Target, the cyanophage baseplate Pam3 plug gp18 domain-containing protein: MIFFELEPGLTDQTIHETLDGVPVTLRFIWNERFQYWTMSIYDRQQAPIIVGIKLVRDYKLIGRYNLSELAGDFVFYRVSGGSEEATADSLGNDFELVYLSKEEADVI

Starting nanobody: QVQLQESGGGLVQPGGSLRLSCAASGSSFIIVLEGWYRQPPGKQREWVATINHRGRLTYADSVKGRFAISRDNAKNTVYLQMNDLKPEDTAVYYCNAEQLLRSSWGQGTQVTVSS

The predicted pose of the binder on its target:
Amino acid sequence: MIFFELEPGLTDQTIHETLDGVPVTLRFIWNERFQYWTMSIYDRQQAPIIVGIKLVRDYKLIGRYNLSELAGDFVFYRVSGGSEEATADSLGNDFELVYLSKEEADVI
Amino acid sequence: QVQLQESGGGLVQPGGSLRLSCAASGSSFIIVLEGWYRQPPGKQREWVATINHRGRLTYADSVKGRFAISRDNAKNTVYLQMNDLKPEDTAVYYCNAEQLLRSSWGQGTQVTVSS
């Protein structure tokens, strides 16, 4: 599994990762109007795999889409403090993202 | 799902110390966050301290400098060292563990700070 190192305080940030041998670009954007985070996933050519996934805590985020490019899944979760919900400042601070391989996601 | 058992509560005078323990058992999946919460008499449960899987420690402002959370991975046990205890620290203390999709709670241990 992969625990992402996100920078707190950025409302729009992009990271480049290799997930199960698949190179991807992940972009995280805070929605000011509705007060939640989204994630978008792009392939090596920067073509969209999926766009605008809401980061709902304690939930498998992509499994229901049966993406041919990615067999694993993502979980958004609290890693410090007692806050119930993420804010614009808490991505990479009190809330983080993990990627699980298919085998790992199937056992949780 | 992990099972949690607290111990170490009791009656102590103001200025005294206690160490709480939270033993975890029954899980093969990673625990990503562990912590202590407390419920004072007649009040809602409030967060006290957390330690995550990276070893990052965080504390509520009301306990900073007096309480210390730690973990012994060999014993699957989380500790809360409570120093300079005050009457307002009187509460039932609960340990908590997060396993991504699941949250587990102990049954609680009473801490009473009174002369």

The site combined target strands (Val75, Tyr77, Arg78, Glu96, Val98), the Val79–Gly82 and Asp58–Lys60 loops, and both chain ends. Numbering is sequential along each chain, not antibody-style. Mutated residues are always the binder's, and their contact partners the target's. All structures and outcomes here were computed, not measured in a lab.

## Candidate 1

Phe29 to Leu (CDR1) came with His53 to Tyr (CDR2). Phe29 had rested against Met1, Val107 and Ile108, while His53 touched Phe3 and hydrogen-bonded to Tyr77. Carrying both, the binder was predicted to bind far better than the start and became the working design. Leu29 only grazed Val107; Tyr53 met Phe3 and Val79 and bonded to Glu96. Neither mutation could be credited alone.

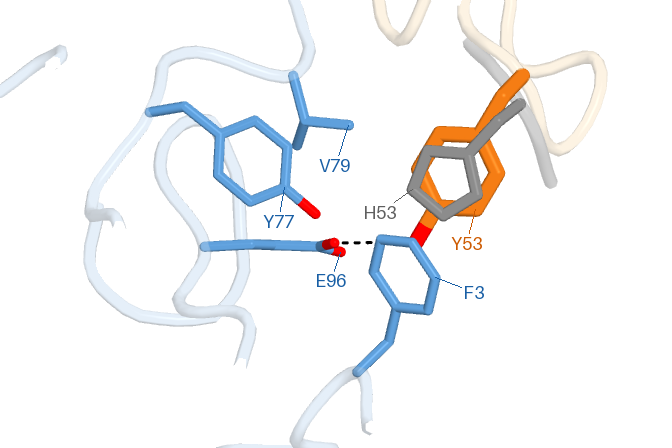
His53 to Tyr (old side chain gray, new orange) beside target Phe3, Tyr77, Val79 and Glu96 (blue). Throughout, dashed lines are the polar contacts of just the one model drawn; the text goes by what most predictions agree on, which may be fewer bonds.

## Candidate 2

Thr50 to Lys (CDR2) was paired with Glu98 to Tyr (CDR3). Thr50 had hydrogen-bonded to Gly81's backbone, and Glu98 had a salt bridge with Arg78. The variant performed far worse than the working design in the prediction. The binder shifted, and although Tyr98 reached Asp58 and Tyr77, both original bonds disappeared, probably at a cost.

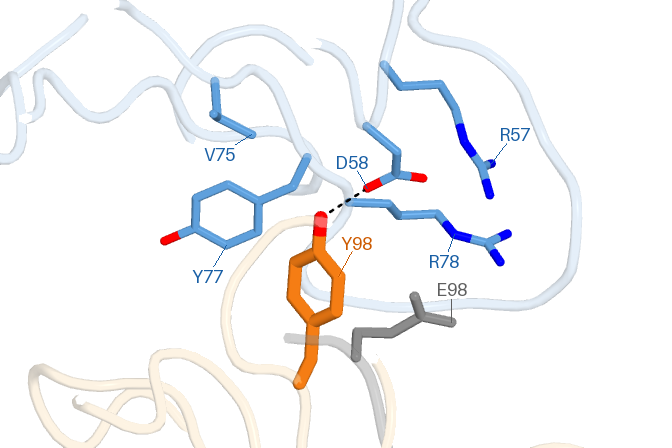
Glu98 to Tyr near target Asp58, Tyr77 and Arg78.

## Candidate 3

Next came Leu29 to Val, beside Val107, and Leu101 to Arg (CDR3), where leucine lay against Asp58, Tyr59, Lys60, Val75 and Ile108. These seemed to leave predicted affinity much lower. Val29 made only glancing contact. Arg101 bonded to Ile108's backbone but lost Val75 and approached Lys60, suggesting charge repulsion.

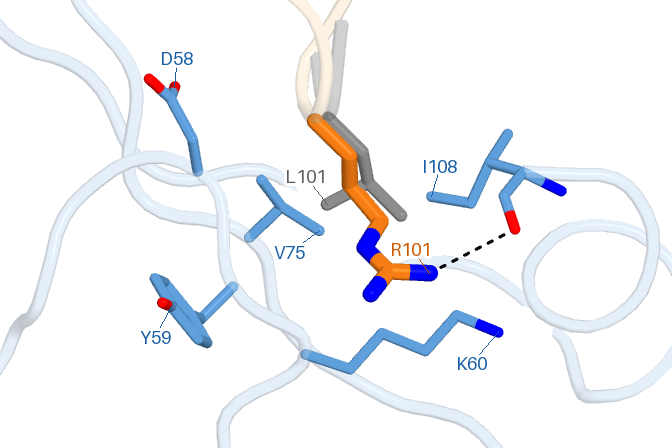
Leu101 to Arg near target Lys60, Val75 and Ile108.

## Candidate 4

Leu33 to Gln (CDR1) accompanied Arg54 to Lys (CDR2). Leu33 had covered Arg78, Val79 and Ser80, and Arg54 paired with Glu96. Modelled binding was badly impaired. Gln33 bonded to Arg78's backbone and Lys54 switched to Glu5, but binder Tyr37, Thr50 and Asn52 lost hydrogen bonds, as though the loop fit had loosened.

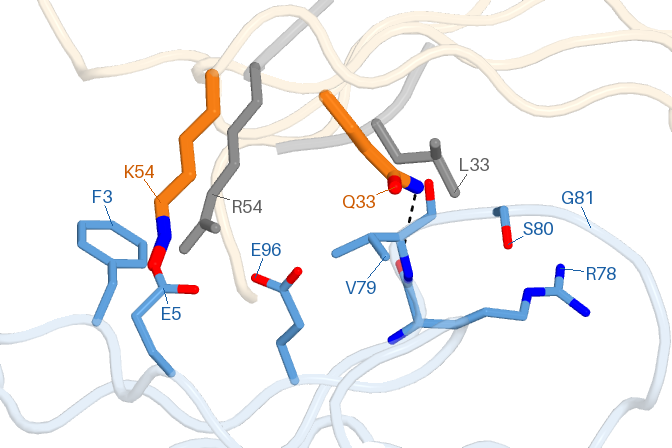
Leu33 to Gln and Arg54 to Lys with target Glu5, Arg78, Val79 and Glu96.

## Candidate 5

Leu33 to Lys and Leu101 to Phe replaced the leucines lying on Val79 and Val75, respectively. With these, the binder was expected to bind far worse. No reliable complex emerged, so any blame on added charge or bulk was guesswork.

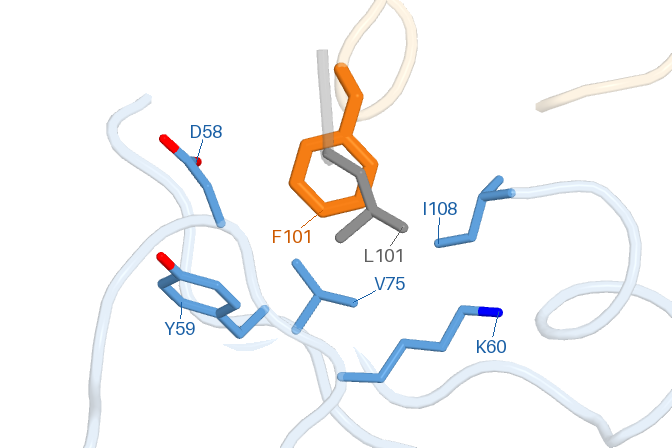
Leu101 to Phe near target Tyr59, Val75 and Ile108.

## Candidate 6

Ser28 to Thr changed a CDR1 residue with no lasting target contact. The variant was computed to perform on par with the working design and was not kept. Threonine found no partner either.

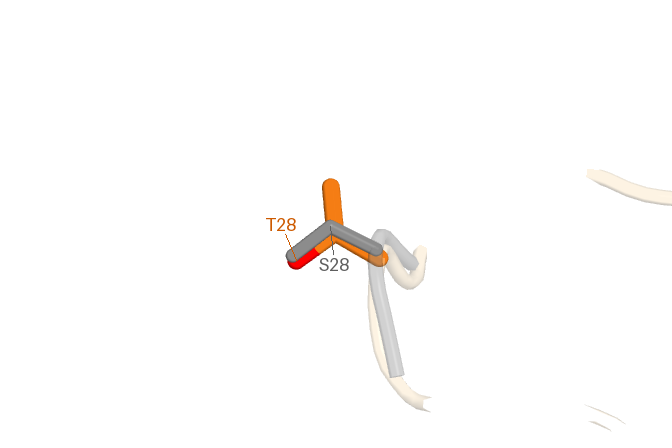
Ser28 to Thr, with no target residue close enough to draw.

## Candidate 7

This combined Tyr53 to His, Thr58 to Val (CDR2) and Leu100 to Phe (CDR3). Tyr53 had bonded to Glu96 and Thr58 to Ser80, while Leu100 sat on Val75, Tyr77 and Val98. Predicted affinity came out higher, making this the working design. His53 retained Glu96, and Val58 merely brushed Ser80. Phe100 spread across Met1, Phe3, Tyr77, Val98 and Ile108; fuller hydrophobic coverage was a plausible reason, though it was not isolated.

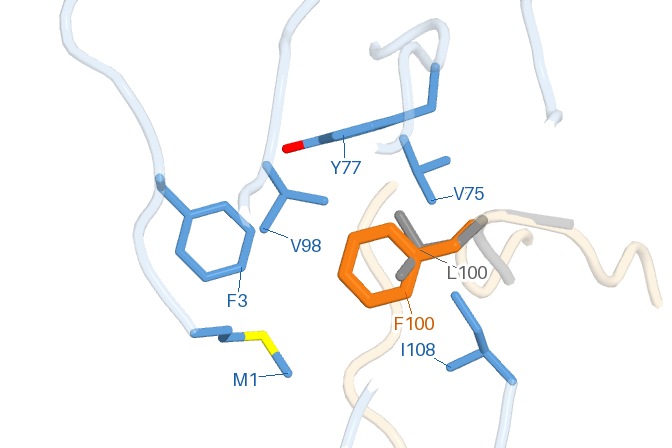
Leu100 to Phe among target Met1, Phe3, Tyr77, Val98 and Ile108.

## Candidate 8

Ser28 to Thr was tried again, with the serine still making no stable contact. Predicted binding was preserved, and serine stayed. The position apparently lay outside the interface.

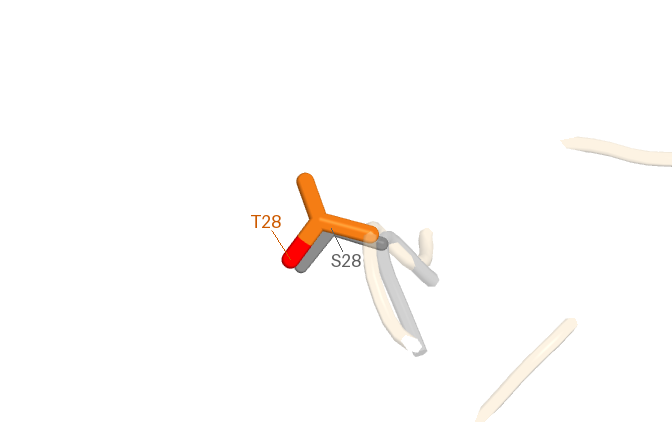
Ser28 to Thr, again with no target residue nearby.

## Candidate 9

Arg56 to Gly removed a CDR2 side chain that hydrogen-bonded to Asn93 and formed a salt bridge with Asp94. Carrying it, the binder was predicted to bind better and became the working design. Gly56 held no contact, but binder Phe100 gained Val75 and binder Arg102 gained Ile108. Perhaps CDR3 seated better, though the contacts did not explain how.

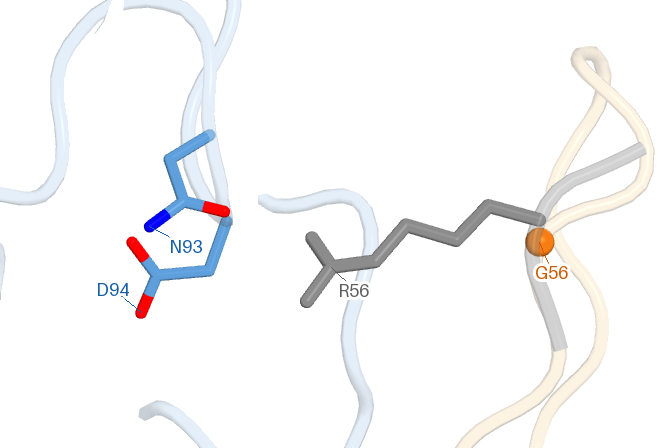
Arg56 to Gly beside target Asn93 and Asp94.

## Candidate 10

Leu33 to Phe, over Arg78–Ser80, came with Phe100 to Leu, on the hydrophobic patch around Phe3 and Tyr77. The variant's modelled performance was far worse. Leu100 no longer reached Met1 or Phe3. Phe33 extended to Tyr77 and Gly81, while binder Tyr37 and Trp47 lost Arg78 and Gly81, respectively, possibly through crowding.

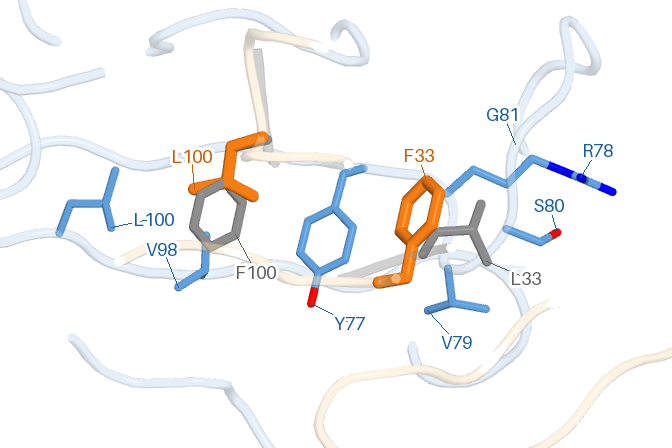
Phe100 to Leu and Leu33 to Phe near target Tyr77, Arg78, Val79 and Val98.

## Candidate 11

Thr50 to Lys was tested alone, replacing the threonine bonded to Gly81's backbone. It appeared to leave computed affinity much lower. Lys50 lost that bond and sat near positively charged Arg78, while binder Leu33 lost Arg78 and Ser80. A long cation likely fitted poorly here, which could also account for candidate 2.

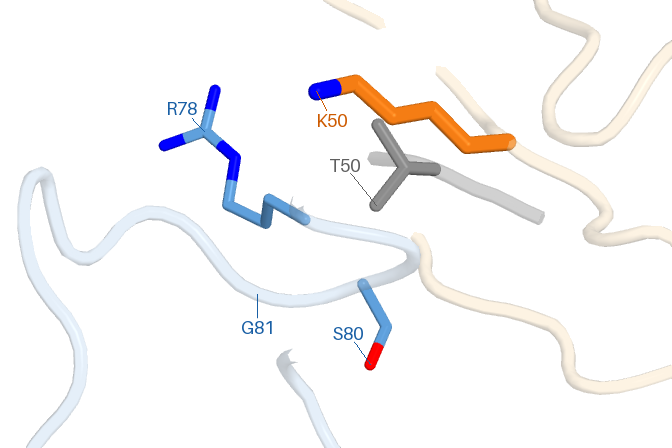
Thr50 to Lys near target Arg78, Ser80 and Gly81.

## Candidate 12

Val58 to Thr altered a residue just skimming Ser80. Expected binding was unchanged, and valine remained. Thr58 regained its hydrogen bond to Ser80, which apparently added little, so this position probably had not driven candidate 7's gain.

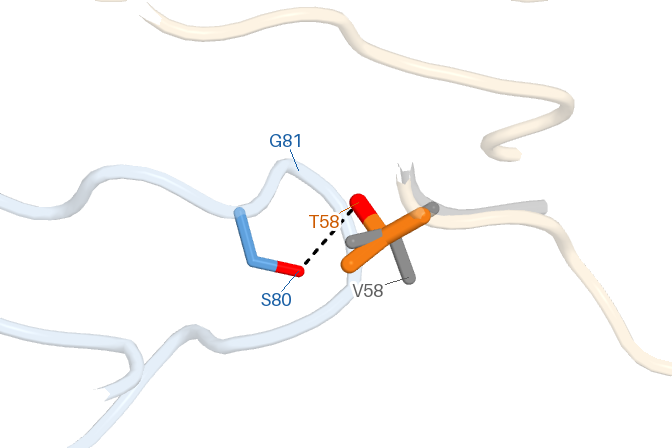
Val58 to Thr beside target Ser80 and Gly81.

## Candidate 13

Val32 to Ile (CDR1) joined Val58 to Thr and Phe100 to Leu. Val32 had touched Tyr77, Val58 had skimmed Ser80, and Phe100 had spanned the hydrophobic patch. With all three, the binder was predicted to bind far worse. Ile32 kept Tyr77 and Thr58 bonded to Gly81's backbone, but Leu100 held only Val75 and Tyr77. As in candidate 10, losing the ring was a suspect, without being isolated.

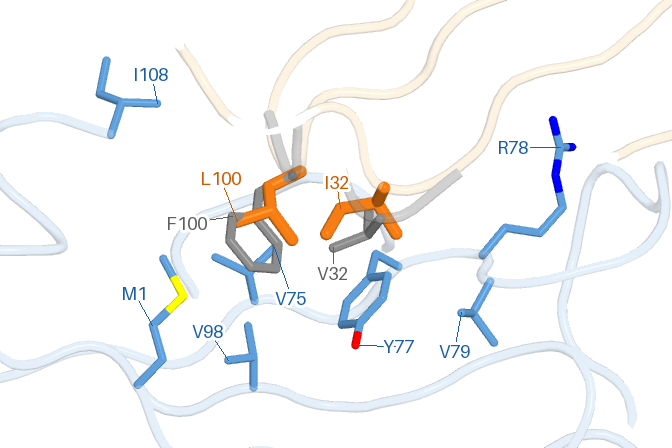
Phe100 to Leu and Val32 to Ile near target Met1, Val75, Tyr77 and Val98.

## Candidate 14

Val32 to Ser put a small polar residue where valine met Tyr77. The variant performed worse in the model. Ser32 still touched Tyr77, but binder Phe100 lost Val75 and Ile108, suggesting that valine helped position the ring.

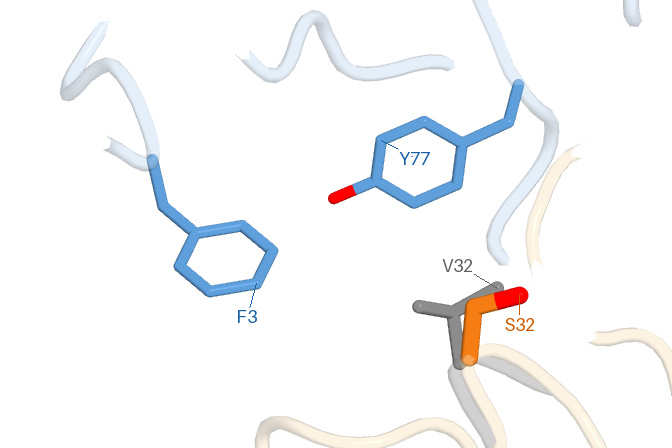
Val32 to Ser beside target Phe3 and Tyr77.

## Candidate 15

Val32 to Tyr, against Tyr77, was combined with Glu98 to Gln, at the Arg78 salt bridge. Predicted affinity fell sharply. The binder could not be placed with any certainty; excess bulk, lost charge or both might have been responsible.

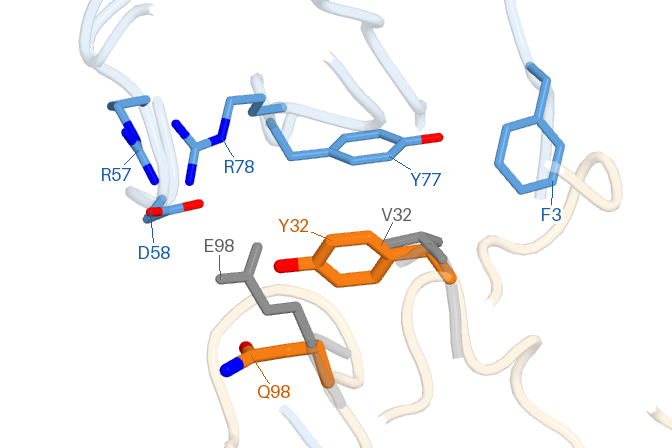
Val32 to Tyr and Glu98 to Gln near target Tyr77 and Arg78.

## Candidate 16

Leu101 to Phe came with Arg102 to Thr in CDR3. Leu101 had contacted Asp58, Lys60, Val75 and Ile108; Arg102 had bonded to Val107's backbone and leaned on Ile108. Computed binding was severely impaired, with no dependable placement. Candidate 5 also carried Phe101, hinting at too little room, but both had a second mutation.

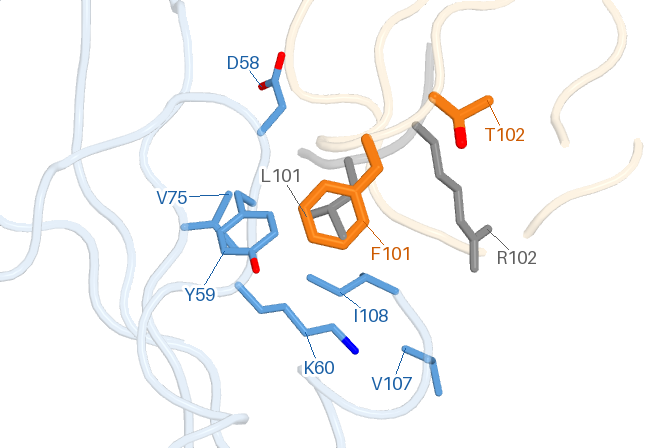
Leu101 to Phe and Arg102 to Thr near target Val75, Val107 and Ile108.

## Candidate 17

Arg54 to Lys was tested alone. The arginine had bridged Glu5 and Glu96 and hydrogen-bonded to Phe4's backbone. Carrying lysine, the binder was expected to bind worse. The salt bridges survived, but the backbone bond and packing against Glu96 did not, so arginine's broad guanidinium group probably supplied more than charge.

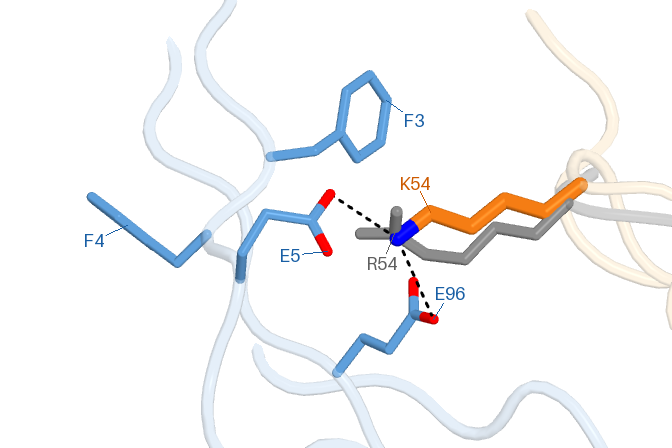
Arg54 to Lys among target Phe4, Glu5 and Glu96.

## Candidate 18

His53 to Phe accompanied Glu98 to Gln. His53 had touched Phe3 and bonded to Tyr77 and Glu96, while Glu98 paired with Arg78. The variant's predicted performance was far worse. Phe53 lay against Phe3 and Val79 without hydrogen bonds, and Gln98 had no steady partner. Either polar loss could have mattered.

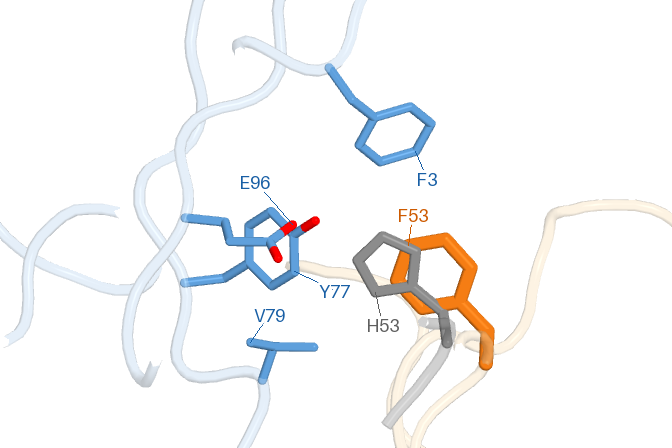
His53 to Phe near target Phe3, Tyr77, Val79 and Glu96.

## Candidate 19

Leu29 to Lys, against Ile108, was paired with Arg54 to Lys, at Phe4, Glu5 and Glu96. Together they seemed to leave modelled affinity much lower. Lys29 bonded to Val107's backbone, but Lys54 kept only Glu96, and binder His53 lost its hydrogen bonds. The drop exceeded that for Lys54 alone, suggesting Lys29 added to the damage.

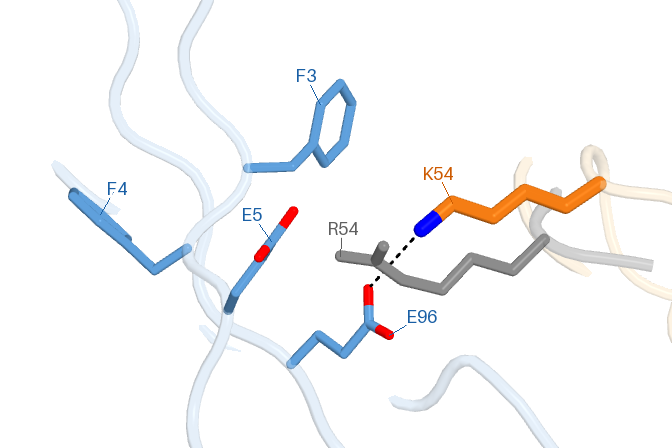
Arg54 to Lys near target Phe4, Glu5 and Glu96.

## The final design

Candidate 9 was the best overall, with a confidently modelled interface and far better predicted binding than the start. It carried Phe29 to Leu, Arg56 to Gly, Thr58 to Val and Leu100 to Phe.

Final sequence: QVQLQESGGGLVQPGGSLRLSCAASGSSLIIVLEGWYRQPPGKQREWVATINHRGGLVYADSVKGRFAISRDNAKNTVYLQMNDLKPEDTAVYYCNAEQFLRSSWGQGTQVTVSS

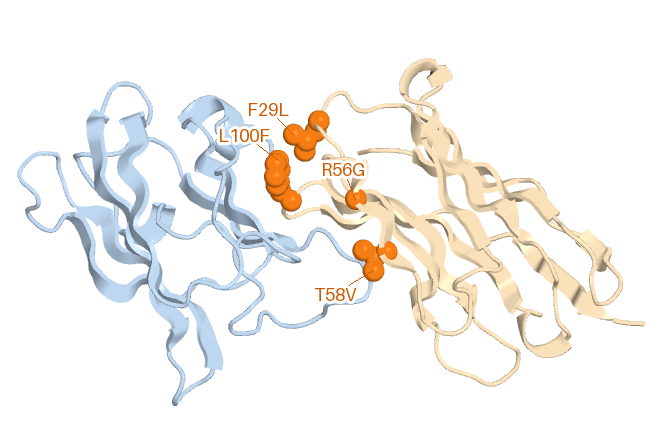
The final complex, with the target pale blue, the binder pale orange and side chains differing from the start as orange spheres.

The predictions favored a hydrophobic core: binder Phe100 across the target's Met1, Phe3, Tyr77 and Val98 patch, Val32 on Tyr77, Leu101 on Val75, and Leu29 on Ile108. Around it, they favored binder Arg54 at the target's Glu5 and Glu96, a hydrogen-bonding ring at 53, and Glu98 opposite Arg78. Binder Leu33 and Thr50 suited the target's Val79–Gly81 loop, supported by framework Tyr37 and Trp47. Glycine was preferred over arginine at binder position 56, while 28 and 58 tolerated the small swaps tried.

The clearest things to avoid, each predicted to hurt alone, were binder Lys50, Ser32 and Lys54. On weaker evidence from combined mutations, the predictions also disfavored replacing Leu33 or Glu98, shrinking Phe100, and adding bulk or positive charge at 101.